Interviewer: What surface of the target does the binder cover?

Designer: A largely hydrophobic face of a bacterial MaoC-like domain-containing protein, built from beta strands. The 78-residue minibinder lays its first helix across that face and pairs its own strands with the exposed edges. Nothing here is measured: structures and outcomes alike come from a prediction model.

Interviewer: The target sequence is: MLILLILFQVNWNFRAPVRPGDTITGEVTVTQVRPDKPITDLDTRVVRGDGIVALQGSAVCYTMPLAR

The starting binder is: QNEDLAYSIAARMKVLMAAIRRAMRELRRGKKSAKGFRVVLPMTVSDEIYEEFREEALAAVEADPNHFSGRMELIDED

Modelled complex:
């Protein structure tokens, strides 16, 4: 099945840099799944291996199945 | 110009896009209707990540590195 994913209404704060060789962790938390639309609200962040938050923010995600 | 900044933006975007893609797959496959469902995805940053996202990251640096207006991605799901 082919899925179209659109990430919109993005508000990301780039708080600290990351460099080659770093291990980083993406953390996505679902804050709302809208029952009448294929829209999901997300809290997002990226944390470095030393514990520093490199990115903090939110996003709204739309998904739509495409016929194959 | 700000190649280090673009690299850093690209790496953070890549891991978040991968985590978001994982979260959407899990929600679709199961009854993940519970508020607070969370995906945690580690990734090692490499030069190949930068090559993949270079043009998008450079455009973001030029426009506004703290504002990312959207992305369309096509996912082939098994």
């Amino acid at each position: 099945m082919l899925i179209l994913l659109i990430l919109f209404q993005v508000n990301w704060n780039f708080r600290a840099p990351v460099r080659p060789g770093d291990t980083i962790t993406g953390e996505v938390t679902v804050t709302q799944v809208r029952p009448d639309k294929p829209i999901t609200d997300l809290d997002t962040r990226v944390v470095r291996g030393d514990g520093i938050v490199a990115l903090q923010g939110s996003a709204v995600c739309y998904t739509m199945p495409l016929a194959r | 110009q700000n190649e280090d900044l673009a690299y850093s933006i690209a790496a953070r975007m890549k891991v978040l896009m991968a985590a978001i893609r994982r979260a959407m797959r899990e929600l679709r496959r199961g009854k993940k209707s519970a508020k607070g469902f969370r995906v945690v995805l580690p990734m090692t940053v490499s030069d190949e990540i930068y090559e993949e996202f270079r043009e998008e990251a450079l455009a973001a640096v030029e426009a506004d590195p703290n504002h990312f207006s959207g992305r369309m991605e096509l996912i082939d799901e098994d």

What's the likely effect of the binder replacements K35R/L74K?

Designer: Likely no real change. Loop position 35 only grazes target V30 and T31 either way. In strand 3, lysine gives up the leucine's packing against target L2 and L4, apparently at little cost. The start remains the running best.

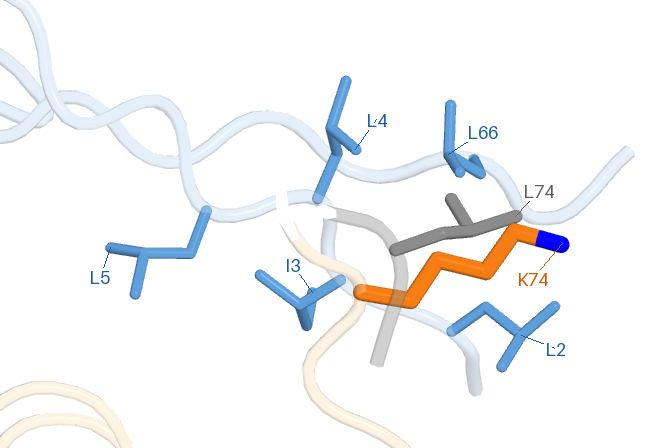
L74K near target L2, I3 and L4, with the old side chain gray, the new one orange and target residues blue. Each close-up shows one of several predicted models, with close polar atoms joined by dashes; the text follows the consensus of the predictions, so the two can differ.

Interviewer: Claim: the V15W/R71L mutant is a better binder than the running best. Agree or disagree?

Designer: Disagree; it is predicted to bind far worse. In helix 1, V15 nestles against target I24, G26 and V46, while the binder's loop residue R71 pairs with the backbone of target L7. The mutant cannot be placed reliably, so crowding by tryptophan is only an inference.

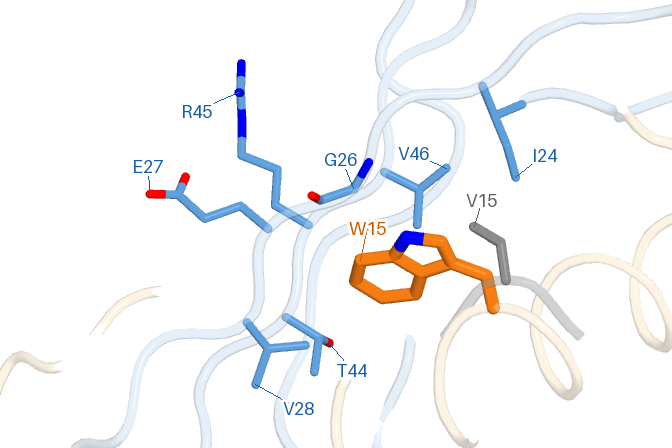
V15W near target I24, G26 and V46.

Interviewer: Which direction does binding move with Y7W/E77F?

Designer: Nowhere; the prediction stays flat. In helix 1, the larger tryptophan adds target V18 to the tyrosine's contacts with R19 and P20. In strand 3, phenylalanine retains the hydrogen bond to target M1, which needs only backbone atoms.

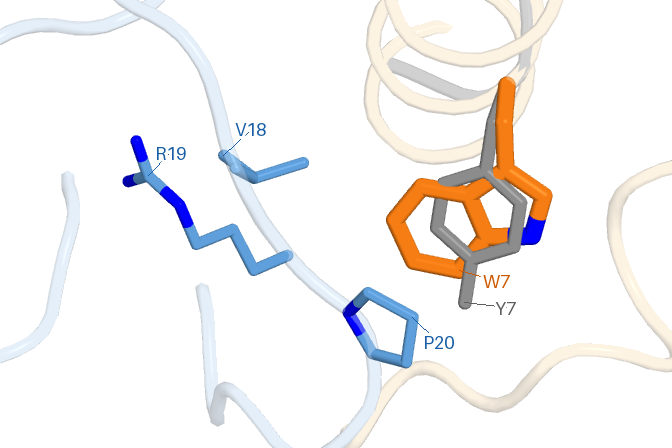
Y7W beside target V18, R19 and P20.

Interviewer: Is P42E/D76E deleterious to binding of the target?

Designer: No, it is modelled as neutral. In strand 1, glutamate rests against target T23, whereas proline merely brushes I24 and T25. In strand 3, position 76 trades a salt bridge with target R68 for packing against L2.

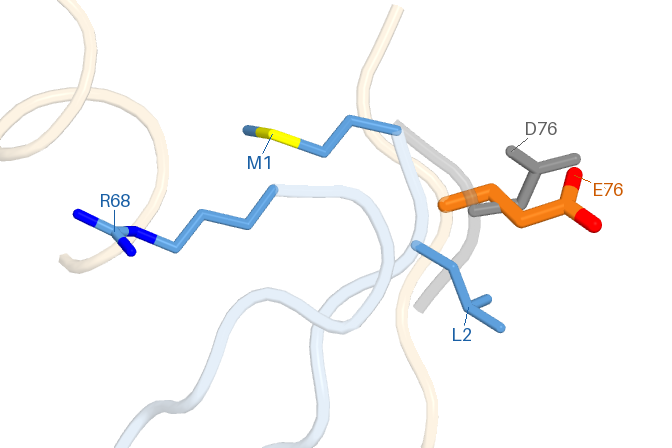
D76E with target M1, L2 and R68.

Interviewer: What's the likely effect of V15W/N66W?

Designer: Likely a large loss in binding. The binder's loop residue N66 normally bonds to the backbone of target F14, but this mutant's placement is too uncertain to read. Both mutants carrying V15W fare badly, suggesting that the valine's niche cannot hold an indole ring, though neither isolates it.

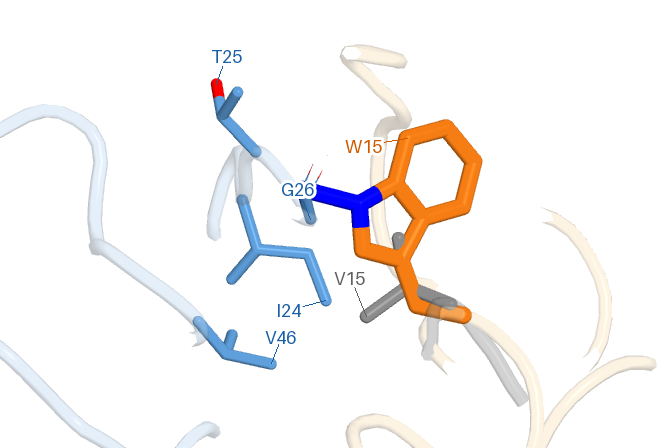
V15W among target I24, T25, G26 and V46.

Interviewer: Claim: L41F/E73D binds better than the running best. Agree or disagree?

Designer: Disagree; the prediction is about equal. Binder positions 41 and 73, in strands 1 and 3, keep their backbone pairing with target G26 and L5 respectively, which may explain the tolerance.

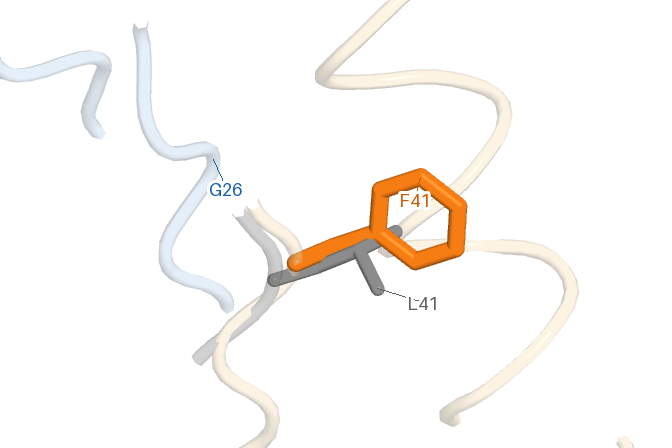
L41F beside target G26.

Interviewer: Which way does binding move with H67K/L74I?

Designer: It is expected to stay flat. In strand 2, lysine loses the histidine's faint touch on target V10. Isoleucine at 74 remains hydrophobic but exchanges target L2 and L4 for L66.

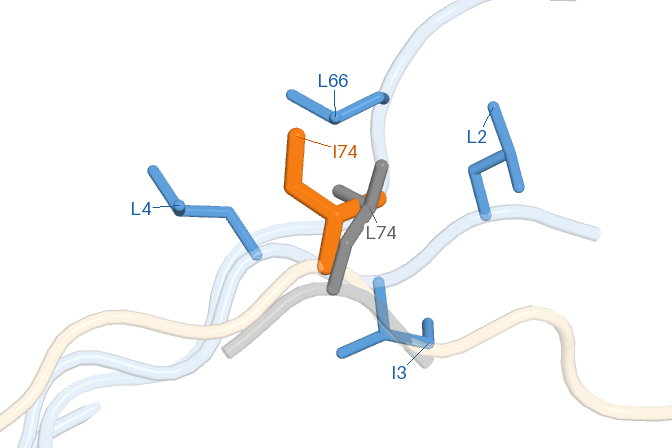
L74I with target L2, L4 and L66.

Interviewer: Is A23V/K35Y deleterious?

Designer: No, it is predicted to be neutral. Valine in helix 1 reaches target V28, which alanine hardly touches, and the loop's new tyrosine settles against target T31. Meanwhile binder I20 loses target L7. Added packing does not automatically help.

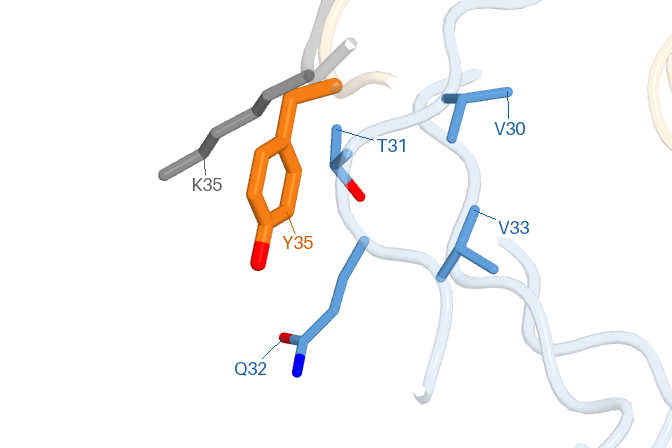
K35Y near target V30, T31 and V33.

Interviewer: What's the likely effect of R12E/P42T?

Designer: Likely a gain in binding, and both replacements enter the running best. In helix 1, glutamate keeps the arginine's packing against target F14, V18, V46 and A54, but loses L55 and the hydrogen bonds to the A16 and A54 backbones. In strand 1, threonine gains a hydrogen bond to target T25. It also suits a strand better than proline, which lacks a backbone NH. That may contribute, but the credit belongs to the pair, especially as the earlier mutant removing this proline is neutral.

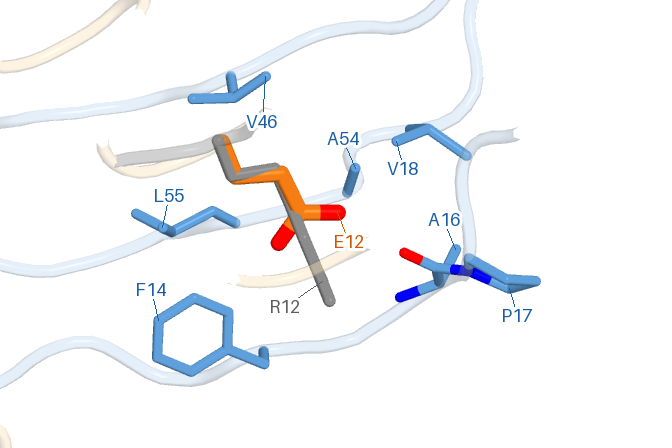
R12E among target F14, A16, V18, V46, A54 and L55.

Interviewer: Claim: R38F/M43L improves on that running best. Agree or disagree?

Designer: Disagree; computed binding is about equal. Both sit in strand 1. Phenylalanine swaps the arginine's hydrogen bond to target T29 for packing against E27 and T29. Leucine keeps the backbone pairing with target I24 and also leans against it.

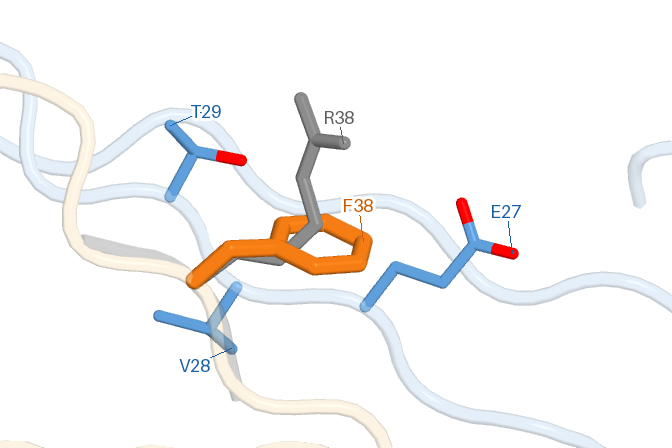
R38F beside target E27, V28 and T29.

Interviewer: Which direction does binding move with V39L/R71Y?

Designer: Nowhere, by prediction. Position 39 in strand 1 still pairs with target V28, and loop position 71 with target L7. These backbone bonds accommodate the new side chains.

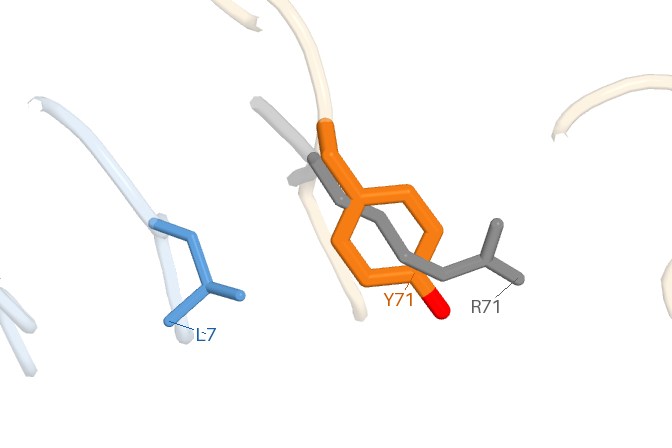
R71Y next to target L7.

Interviewer: Is I20T/F53Y deleterious to binding?

Designer: No; it is predicted to be highly advantageous, and both replacements carry forward. In helix 1, isoleucine touches target L7, V28 and L42, while the smaller, more polar threonine keeps only L7. Position 53, in helix 2, has no lasting target contact with either ring. Elsewhere, binder N66 gains backbone pairing with target F14. The binder may seat differently, but the contacts don't clearly explain so large a gain or say which replacement supplies it.

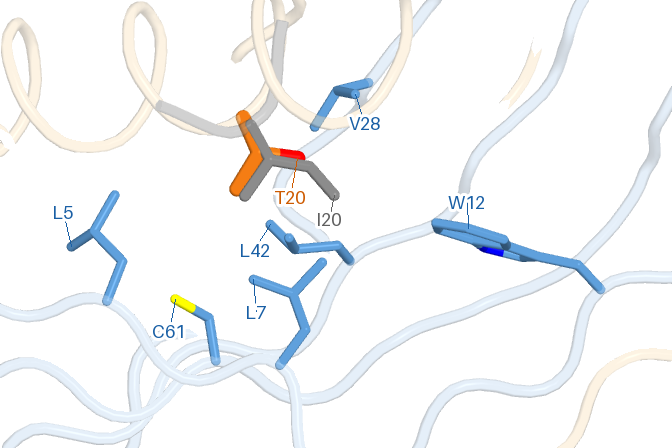
I20T among target L7, V28 and L42.

Interviewer: What's the likely effect of S8T/L74I?

Designer: Likely a large loss. In helix 1, threonine preserves the serine's bond to the target V18 backbone and adds P17. Strand 3 of the running best, however, is shifted by a residue from the start, so binder L74 now pairs with target L5. Isoleucine loses that pairing and touches target L2, while binder G70 loses its bond to target V10. L74I appears earlier in a neutral mutant, so either the new setting or S8T may matter.

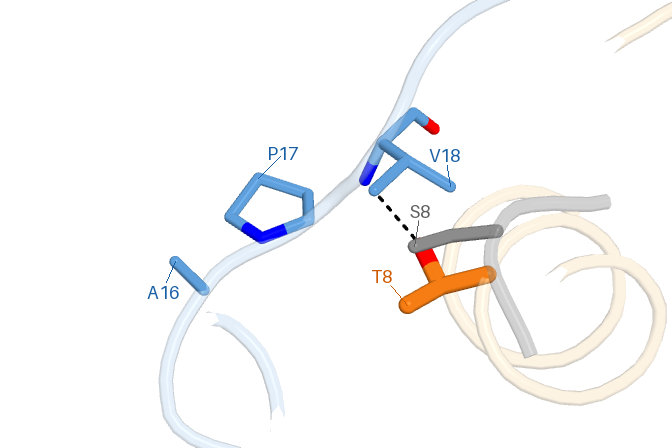
S8T beside target A16, P17 and V18.

Interviewer: Claim: A19F/E73F is a better binder than the running best. Agree or disagree?

Designer: Disagree; modelled binding is much worse. In helix 1, alanine meets target V28. Phenylalanine spreads onto G26 too, and binder V15 loses target G26 and V46, suggesting that the ring props the helix away. Position 73 in strand 3 touches target I6 either way.

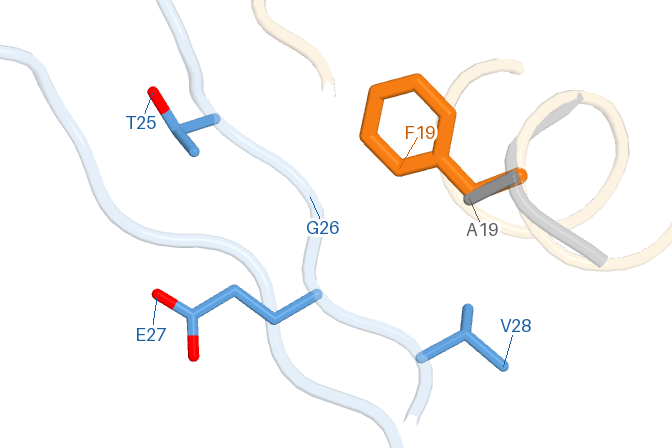
A19F near target G26 and V28.

Interviewer: Which way does binding move with V39I/R71F?

Designer: Sharply downward in the prediction. Isoleucine keeps strand 1 paired with target V28. The loop's phenylalanine lies against target I6 and F8, which arginine only skims, but binder H67, E73 and D78 lose contacts with target N13, I6 and M1 respectively. That edge may be disturbed, although the similar V39L/R71Y is neutral on an earlier design, so ring size alone is no explanation.

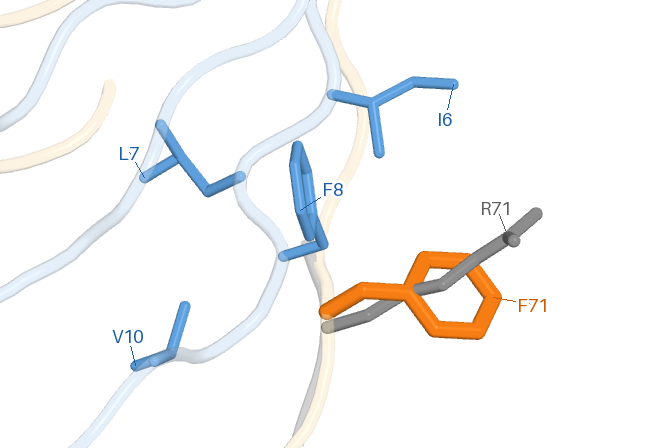
R71F with target I6, L7, F8 and V10.

Interviewer: Is L16I/H67K deleterious?

Designer: Yes, it is predicted to be strongly deleterious. In helix 1, isoleucine keeps target W12, T44 and V46 but exchanges L55 for V28. In strand 2, lysine loses target N13, and neighbouring binder N66 and F68 come unpaired from target F14 and W12. That loosening plausibly hurts. H67K is tolerated earlier, when histidine has little contact to lose, but either replacement could be responsible here.

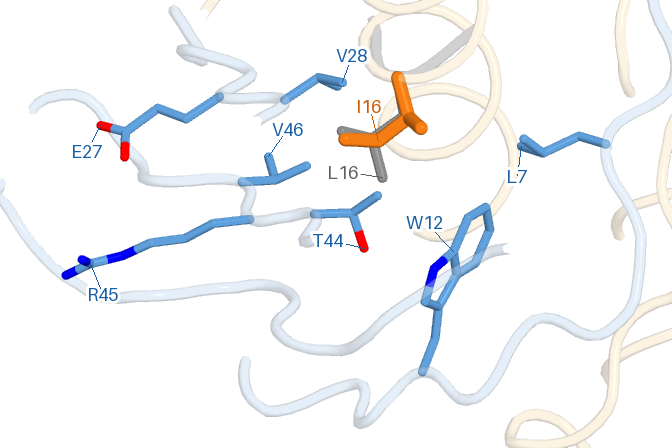
L16I among target W12, V28, T44 and V46.

Interviewer: What's the likely effect of G36Q/M43W?

Designer: Likely a steep loss in binding. Both lie in strand 1. Glutamine exchanges the glycine's backbone pairing with target V30 for contact with T31, while tryptophan stays paired with target I24 and presses against I24 and G26. Binder M17 and T20 both lose target L7, so the extra bulk may displace the helix.

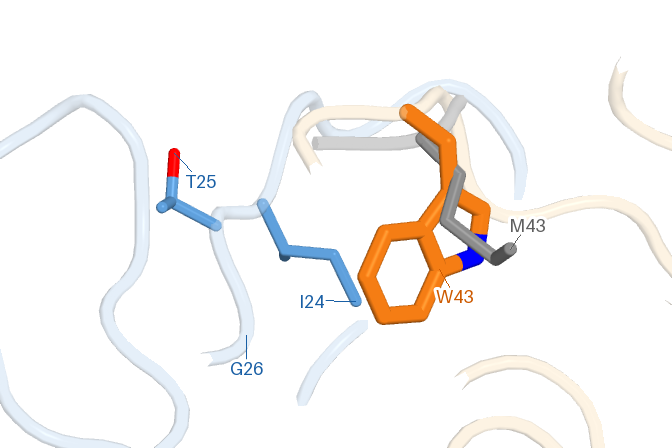
M43W beside target I24, T25 and G26.

Interviewer: Claim: R21I/D76W binds better than the running best. Agree or disagree?

Designer: Disagree; it is expected to bind far worse. Binder R21, in helix 1, scarcely reaches target L5, and binder D76 pairs strand 3 with target I3. Both charged side chains become hydrophobic, but no dependable complex emerges, leaving the cause open.

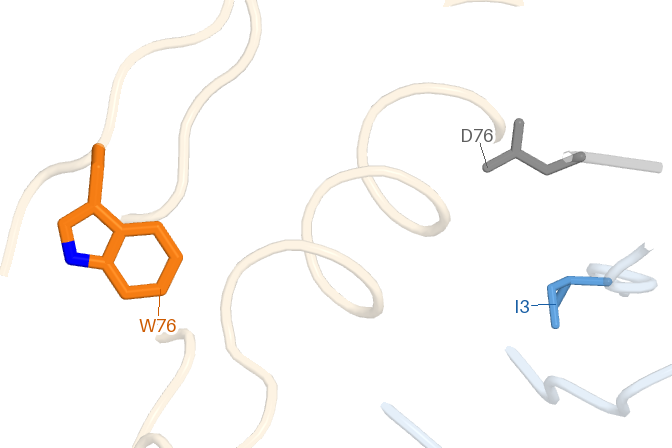
D76W near target I3, with the mutant superimposed on the earlier design's pose.

Interviewer: Which direction does binding move with F68Q/M72S?

Designer: Far downward, as computed. In strand 2, F68 covers target V10, W12 and F14 and pairs with the W12 backbone; glutamine only grazes target F8. In strand 3, M72 pairs with target L7 and touches W12; serine meets target I6 instead. Nearby backbone bonds go too, so these polar replacements probably remove a hydrophobic anchor.

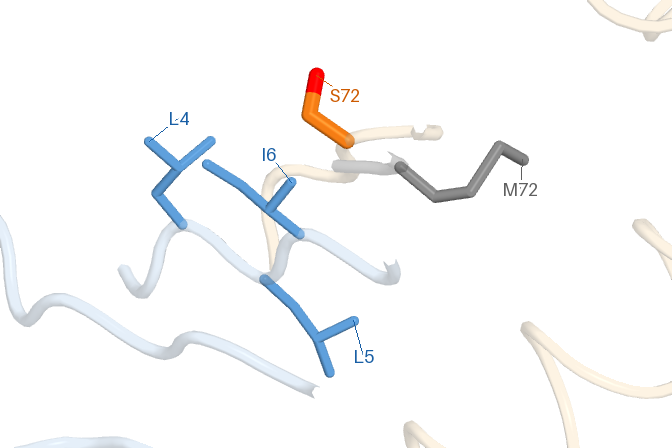
M72S near target L4, L5 and I6, with the old binder superimposed on the new pose.

Interviewer: Which design is best overall?

Designer: The one carrying R12E/I20T/P42T/F53Y. It has a confidently modelled interface and is predicted to bind far better than the start. Its sequence is: QNEDLAYSIAAEMKVLMAATRRAMRELRRGKKSAKGFRVVLTMTVSDEIYEEYREEALAAVEADPNHFSGRMELIDED

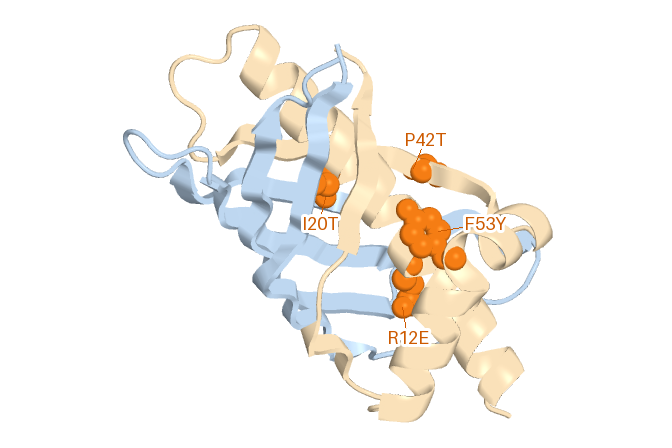
The whole final complex, with the target pale blue, the binder pale orange and the side chains of R12E/I20T/P42T/F53Y as orange spheres.

Interviewer: What does this target want from a binder?

Designer: The predictions favor a closely fitted helix flanked by paired strands. On the helix, they favor compact side chains at binder V15 and A19, facing the target strand from I24 to V28, and leucine at 16 against target W12, T44, V46 and L55. Binder S8 offers a hydrogen bond to the target V18 backbone. Glutamate at binder position 12 with threonine at 42, and threonine at 20 with tyrosine at 53, are favored as pairs.

Along one edge, binder residues 36 to 45 pair with the target backbone from V30 to G21. Along the other, binder residues 66 to 78 follow target F14 to M1, with hydrophobic binder F68 and M72 covering target W12. Side-chain swaps on these edges are often neutral in the earlier designs, but that tolerance may not transfer to the final one.

The predictions argue against large rings at binder positions 15 and 19, polar residues at 68 and 72 together, and added bulk at 36 and 43 together. Each warning rests on double replacements, but collectively they favor preserving helix fit and strand pairing over adding local contact.